# Side-chain replacements in an antibody Fv against a DUF1653 domain-containing protein

The target is a DUF1653 domain-containing protein from Gammaproteobacteria.

Target sequence: MAIKTGFYRHYKGPFYQVLALAHHSETNEELVLYRALYGDFGLWVRPLDMFVSNVEVAGELVPRFSFVSEQAPAELPELPQLPF

Starting Fv, with each chain numbered sequentially: VH: QVQLVQSGAEVKKPGASVKVSCKASGYSFAYSAIHWVRQAPGQGLEWMGRIGIFYGTTKYAPRLQDRVTMTRDTSTSTVYMELSSLRSEDTAVYYCARDLDDDIDYWGQGTTVTVSS VL: DVVMTQSPLSLPVTLGQPASISCKSSQSLQYYPGLNLLNWFQQRPGQSPRRLIYWGSNRASGVPDRFSGSGSGTDFTLKISRVEAEDVGVYYCMQELQLPYTFGQGTRLEIK

Backbone model:
């Protein structure tokens, strides 16, 4: 299952940037590499099926992360440069 | 159930180091972060830093970055916080807290570190 | 660093009465319109802190609806509609917009 790189909104509101899909070298598990676009702008990894899963909010299932755009959303301040 | 269990109280002399452990259970440890927050006696809370578990990447409060080191051991689901060159003002309760999708509702029980000459 | 200033620092309240705690930041905590990266924590005597409100106004899981957060930008308020005995403790605001994350000095709520 492919994932579109670019900018996503977490169901709690903040933006994240999906940078790549990688494979765990020992388990072959698909892992999403992404960056928080707030706070310390941390670099995170999680299994693809967790990333694309739904969560229950007020009795409704909503996507955990929703694709927004390939370009940085206008709402965001200037983003720090990626460390790679 | 989510649990963070910290190591026991420590008494140290000035200039020594202390290493506090935080063992996590009941959740996807590898895809989370652990924050460390301390509280001096009768004082408020001070954020010390955090460690992302998967890559082991750290961010430290600038006031402490020369003296604090955070590490993790994924095989034991444990995070460590080491504070070196201890001073009397480092006497505090040290807490670990889980961060998963900014869900910072789970804290360890705290570890009292006393620095006295 | 972003300075977080709470008032009052001590808040004696009669059981069943409302309580209100103010938190002011030295700069705006707005991430985008409608979302401010301000948290409220409760620390009961002898216990670890517990998050009550995240990001200005959202109640954390298991937090009673008598707790509410409001405000935006630099001015934030935690309200307890009817104080109960179990609400005794110290309340902290915390910003997570930028490093280092910083807490207010704390507000001690006591039953008088």
């Amino acid at each position: 299952m492919a994932i579109k790189t670019g900018f996503y909104r977490h169901y709690k509101g903040p933006f994240y940037q999906v940078l790549a899909l990688a494979h765990h070298s020992e388990t072959n598990e698909e892992l999403v590499l992404y960056r928080a676009l707030y706070g310390d702008f941390g670099l995170w990894v999680r299994p693809l099926d967790m990333f694309v899963s739904n969560v229950e909010v007020a009795g409704e299932l909503v996507p955990r992360f929703s694709f927004v755009s390939e370009q940085a959303p206008a709402e965001l301040p200037e983003l720090p440069q990626l460390p790679f | 159930q989510v649990q963070l269990v910290q190591s026991g109280a420590e008494v140290k002399k000035p200039g020594a180091s202390v290493k506090v452990s935080c063992k996590a259970s009941g959740y996807s440890f590898a895809y989370s972060a652990i924050h460390w927050v301390r509280q001096a006696p009768g004082q408020g809370l001070e954020w010390m830093g955090r460690i992302g578990i998967f890559y082991g990447t750290t961010k430290y409060a600038p006031r402490l970055q020369d003296r604090v080191t955070m590490t993790r051991d994924t095989s034991t689901s444990t995070v460590y916080m080491e504070l070196s060159s201890l001073r009397s003002e480092d006497t505090a309760v040290y807490y670990c807290a889980r961060d998963l999708d900014d869900d910072i509702d789970y804290w360890g029980q705290g570890t009292t570190v006393t620095v006295s000459s | 660093d972003v300075v977080m200033t709470q008032s009052p620092l001590s808040l004696p309240v009669t059981l069943g009465q409302p309580a209100s705690i103010s938190c002011k930041s030295s700069q705006s905590l707005q991430y985008y319109p409608g979302l401010n990266l301000l948290n409220w924590f409760q620390q009961r005597p002898g216990q670890s802190p517990r998050r009550l409100i995240y990001w200005g106004s959202n109640r954390a899981s298991g937090v009673p609806d008598r707790f509410s957060g409001s405000g935006s930008g630099t001015d934030f308020t935690l309200k307890i509609s009817r104080v109960e005995a179990e609400d005794v403790g110290v309340y902290y605001c915390m910003q997570e917009l930028q490093l280092p994350y910083t807490f207010g000095q704390g507000t001690r709520l006591e039953i008088k």

All structures and binding outcomes described here are computed predictions, not measurements.

## The target's P14 and the strand around W44

Carrying VL L35R, the binder is predicted to bind less well than the starting design. The leucine rests against target G13 and P14, whereas the arginine cannot be placed with confidence. A long, charged side chain probably suits this small nonpolar surface poorly, and leucine stays.

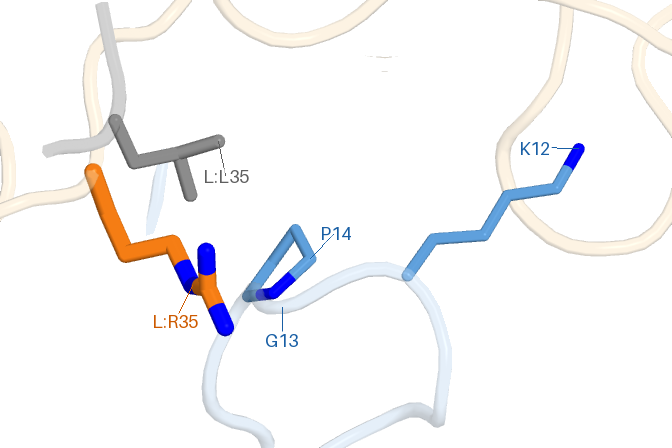
VL L35R beside target K12, G13 and P14, with the old side chain in gray, the new one in orange and target residues in blue. Each close-up shows one of several predicted models, with close polar atoms joined by dashes; the description keeps to bonds found in a majority of the models.

VH G52M: a better binder by prediction. Glycine hardly reaches target W44, but methionine packs against it, plausibly filling empty space beside the indole ring. Nearby, VH D99 gains contact with W44 as VH R50 loses it, and VH Y55 reaches target L43. This mutant becomes the best design so far.

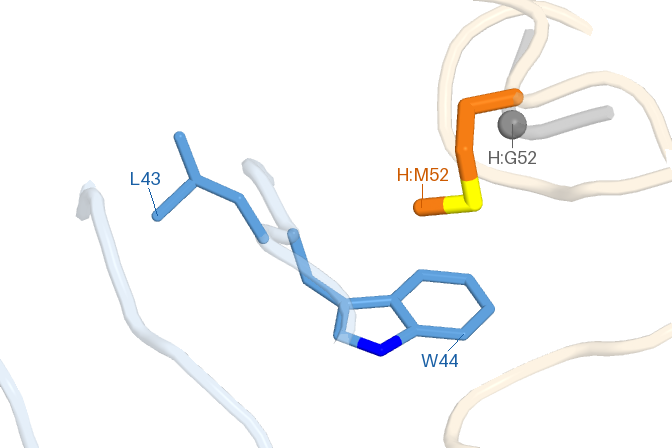
VH G52M beside target L43 and W44.

VH F54Y is expected to make no difference to binding. The tyrosine keeps phenylalanine's contact with target V45 and loses the one with L31, which suggests that the latter is dispensable while an aromatic ring remains. Phenylalanine is retained.

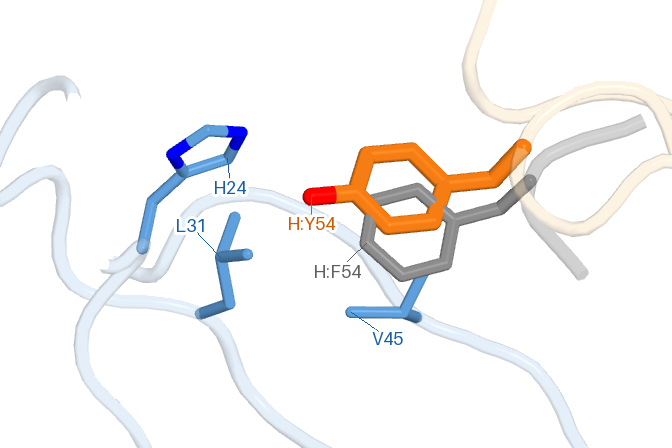
VH F54Y with target H24, L31 and V45.

The predicted outcome for VH Y31A, against the best design so far, is a large loss. The tyrosine hydrogen-bonds to target E29 and lies across L31, V45, R46 and P47. Alanine reaches only R46, so the loss probably comes from uncovering this broad patch and giving up the hydrogen bond.

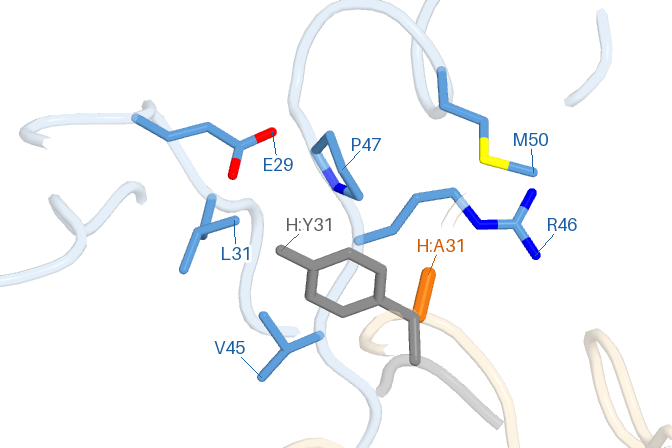
VH Y31A with target E29, L31, V45, R46 and P47.

With VH M52F, modelled binding is unchanged from the best design so far. Phenylalanine still meets target W44 and also touches G42. Either large hydrophobic side chain appears to serve here, and methionine is kept.

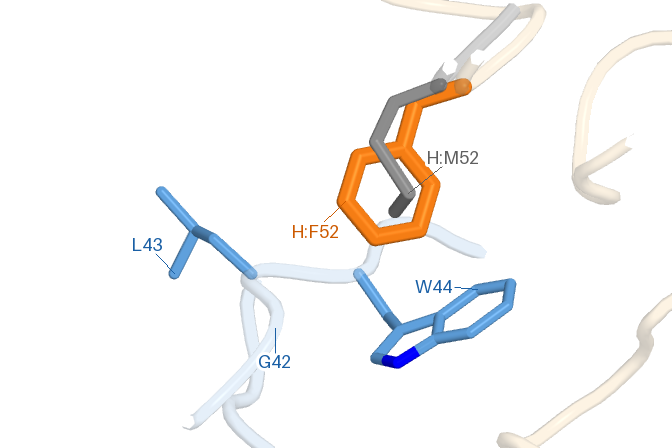
VH M52F beside target G42, L43 and W44.

## Charges around the target's D40

VH R50E: a worse binder in the prediction. Arginine forms a salt bridge with target D40, whereas glutamate places a negative charge next to it. VH K59 now pairs with D40, but this apparently does not make up for the lost bridge and the likely repulsion.

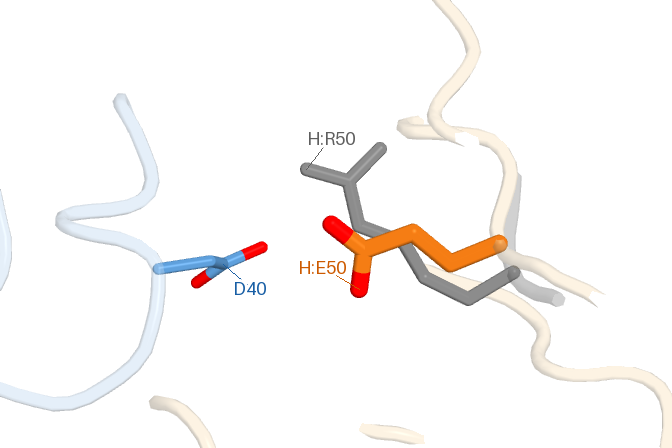
VH R50E beside target D40.

VH R50K is predicted to leave binding as it is. Lysine preserves the salt bridge with target D40, suggesting that the positive charge matters more than the shape of the group bearing it. Arginine stays.

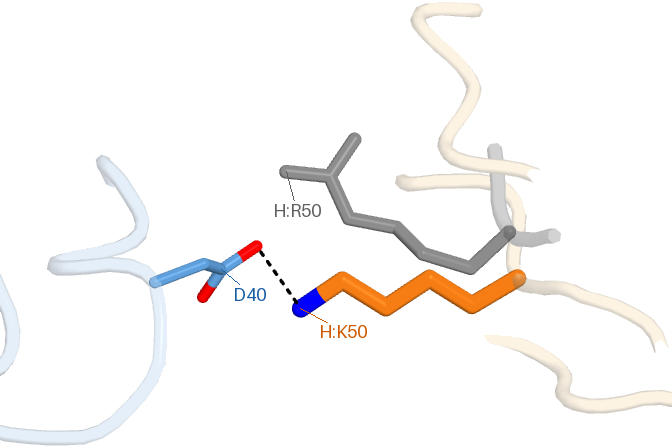
VH R50K beside target D40.

The computed outcome for VL L99K, compared with the best design so far, is neither gain nor loss. Lysine lies against target D40 as leucine does and adds a salt bridge. That bridge may be worth little because VH R50 already pairs with D40, and the replacement is not kept.

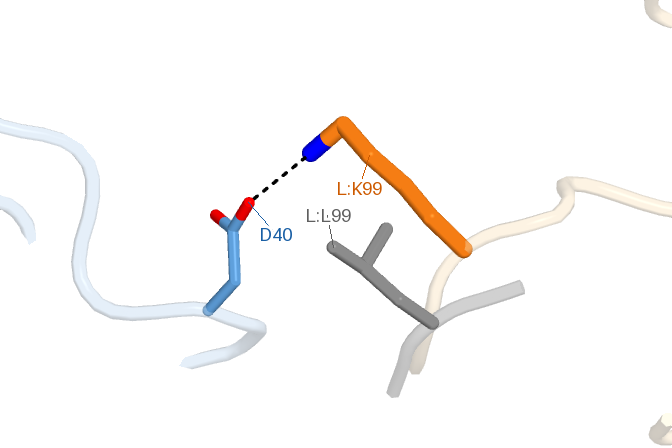
VL L99K beside target D40.

## CDR-L1 and CDR-H1

Carrying VL Y31N, the binder is predicted to match the best design so far. The tyrosine hydrogen-bonds to the backbone of target L37 and packs against L37, Y38, L76 and P77, while asparagine only grazes this surface. VH D102 gains contact with target W44, but the contacts do not clearly explain the tolerance. Tyrosine is retained.

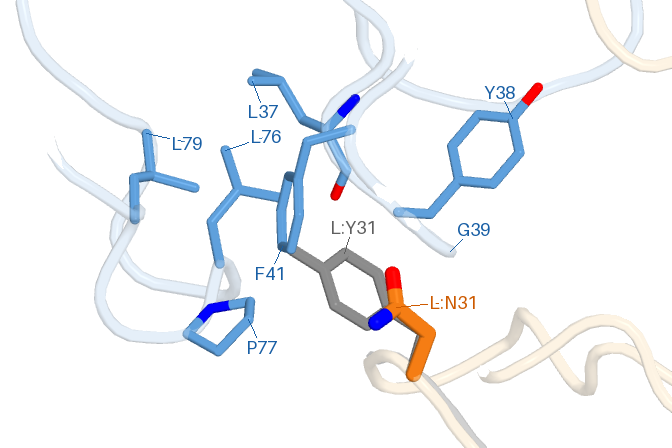
VL Y31N with target L37, Y38, L76 and P77.

VH S32W: no change in predicted binding. Despite its bulk, tryptophan makes as little contact with target W44 as serine does, so the side chain probably points mostly away from the target. Serine stays.

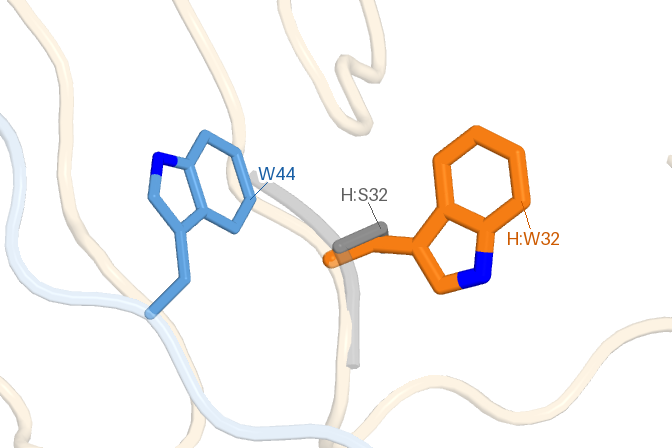
VH S32W near target W44.

## The patch around the target's L31 and V45

VH F54L is expected to impair binding. Leucine holds on to target V45 and loses L31. Tyrosine gives up that same contact at no cost, so the likelier cause is the absence of a broad, flat aromatic ring.

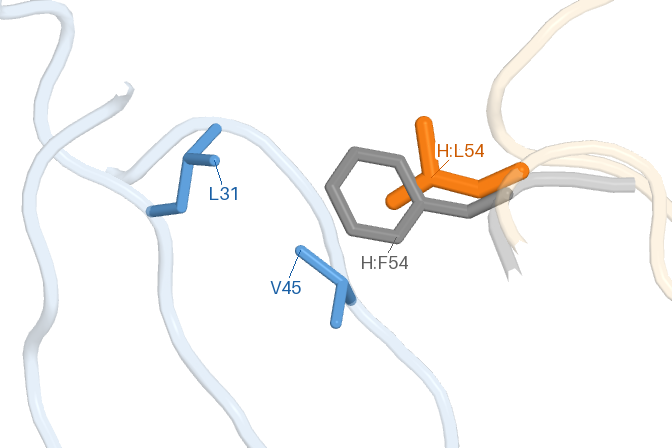
VH F54L with target L31 and V45.

For VH F54N, the modelled outcome against the best design so far is a loss. Asparagine likewise reaches target V45 but not L31. A small polar amide is presumably a poor substitute for a ring over these hydrophobic strand residues.

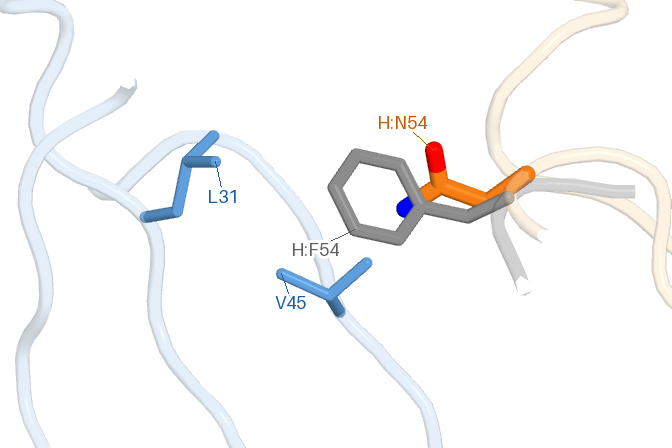
VH F54N with target L31 and V45.

The mutant carrying VH Y31S is predicted to bind worse than the best design so far. Serine gives up the tyrosine's hydrogen bond to target E29 and its packing against L31, V45, R46 and P47. It does hydrogen-bond to the backbone of V45, which may be why it costs less than alanine.

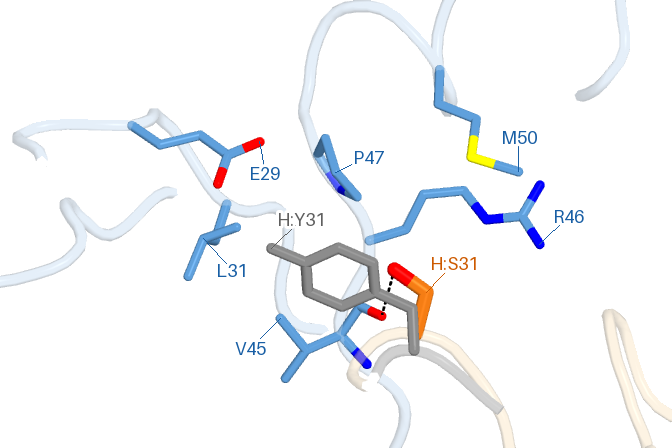
VH Y31S with target E29, L31, V45, R46 and P47.

VH Y31P: a far worse binder, as computed. Like alanine, proline keeps only the contact with target R46 and has no hydroxyl to offer. It may also constrain the loop, although the missing tyrosine contacts could account for the result alone.

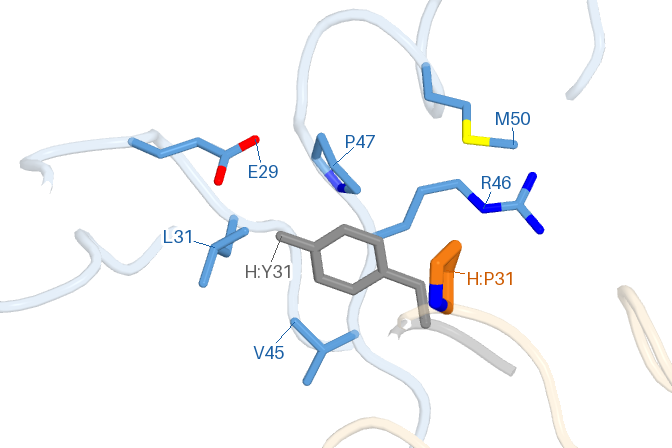
VH Y31P with target E29, L31, V45, R46 and P47.

## Around the target's Y38 and W44

VL Y31R is predicted to have no effect on binding. Arginine preserves the hydrogen bond to the backbone of target L37 and lies along Y38, F41 and P77, giving up the packing against L37 and L76. Since asparagine is also tolerated, the position seems permissive. Tyrosine remains in place.

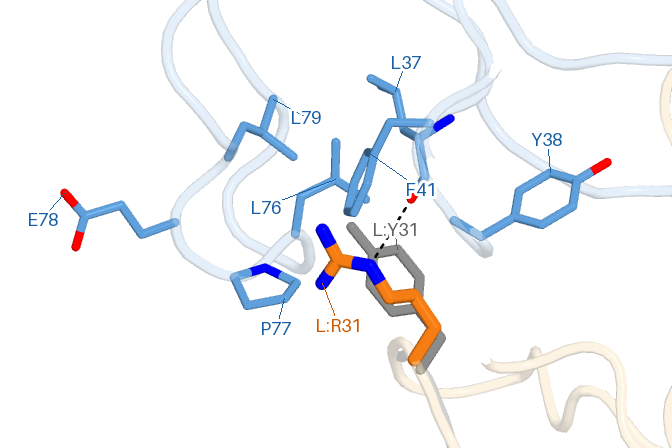
VL Y31R with target L37, Y38, F41, L76 and P77.

The predicted outcome for VH S32N is a tie with the best design so far. Asparagine, like serine and tryptophan, only brushes target W44, consistent with a side chain that contributes little to the interface. It is not carried forward.

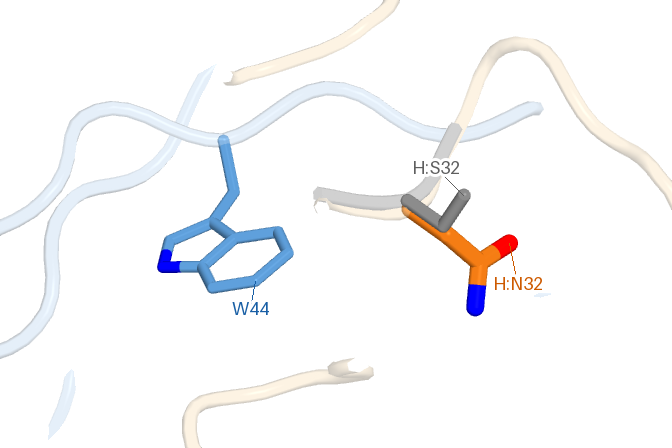
VH S32N near target W44.

Carrying VH Y55F, the binder improves on the best design so far in predicted binding. Both rings sit against target L33, L43 and V45, so the gain may come from removing a hydroxyl that is costly to bury among aliphatic side chains. Contacts also shift elsewhere: VH M52 reaches target G42, and VH D101 loses hydrogen bonds to target Y16 and Y34 while gaining a salt bridge with R64. The replacement is carried forward.

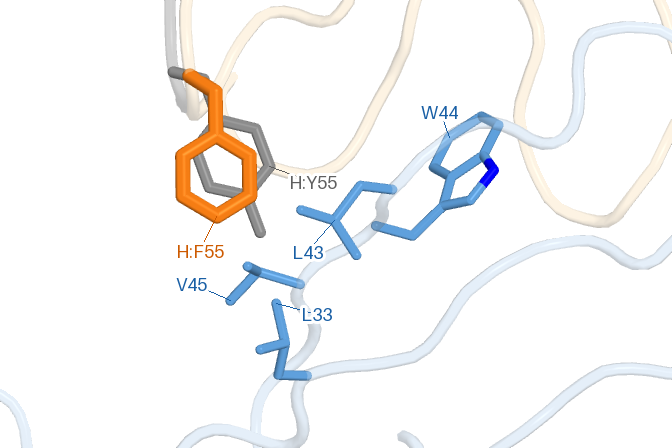
VH Y55F with target L33, L43, W44 and V45.

## CDR-H3 and the region around the target's K12

VH D102E: a better binder, as modelled. Aspartate touches and hydrogen-bonds to target Y16. Glutamate instead packs against target P14 and Y38, hydrogen-bonds to Y38 and makes a backbone hydrogen bond with K12, while VH D101 gains a hydrogen bond to target H10. The charge is the same, so the benefit probably comes from the reach of the extra methylene group. This replacement is kept.

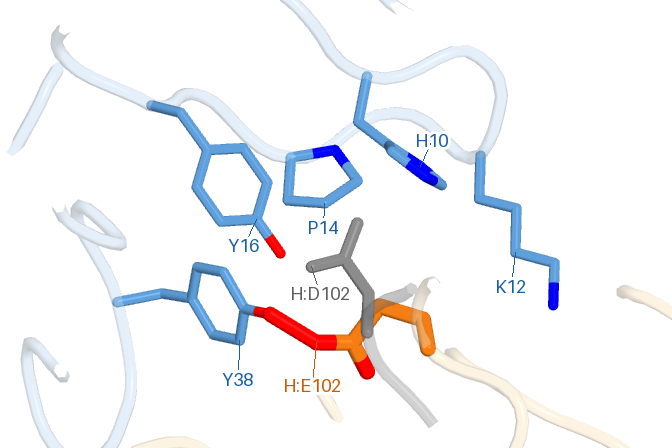
VH D102E with target H10, K12, P14, Y16 and Y38.

## The interface as a whole

The best design overall combines VH G52M, Y55F and D102E. It is predicted to bind far better than the starting design, and its interface is modelled with confidence.

Final sequence: VH: QVQLVQSGAEVKKPGASVKVSCKASGYSFAYSAIHWVRQAPGQGLEWMGRIMIFFGTTKYAPRLQDRVTMTRDTSTSTVYMELSSLRSEDTAVYYCARDLDEDIDYWGQGTTVTVSS VL: DVVMTQSPLSLPVTLGQPASISCKSSQSLQYYPGLNLLNWFQQRPGQSPRRLIYWGSNRASGVPDRFSGSGSGTDFTLKISRVEAEDVGVYYCMQELQLPYTFGQGTRLEIK

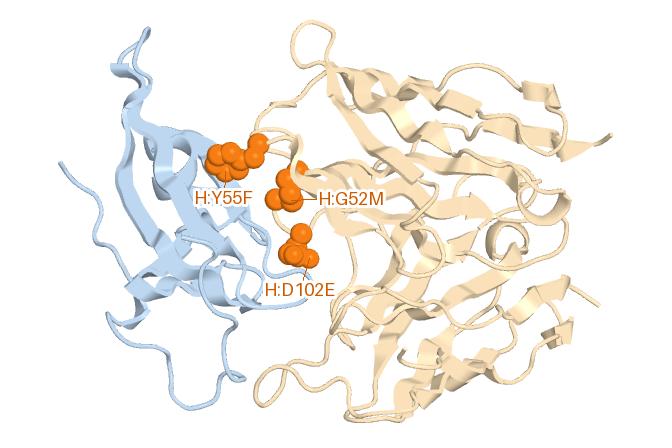
The final complex, with the target in pale blue, the binder in pale orange and the side chains that differ from the start as orange spheres.

The predictions favor large VH side chains covering the target's strand surface around W44 and V45. VH 31 is the most sensitive position tested and does best with tyrosine. VH 52 favors methionine or phenylalanine against target W44, VH 54 an aromatic ring against target V45, and VH 55 phenylalanine over tyrosine among target L33, L43 and V45.

Around this hydrophobic patch, they favor arginine or lysine at VH 50 opposite target D40, glutamate over aspartate at VH 102 near target P14 and Y38, and leucine over arginine at VL 35. VH D101 forms salt bridges with target R46 and R64 in the final model, although no mutant tests its contribution. VH 32, VL 31 and VL 99 accept the replacements tried without predicted benefit.

The choices to avoid, by these predictions, are alanine, proline and, less severely, serine at VH 31, glycine at VH 52, leucine or asparagine at VH 54, an acidic side chain at VH 50, and arginine at VL 35.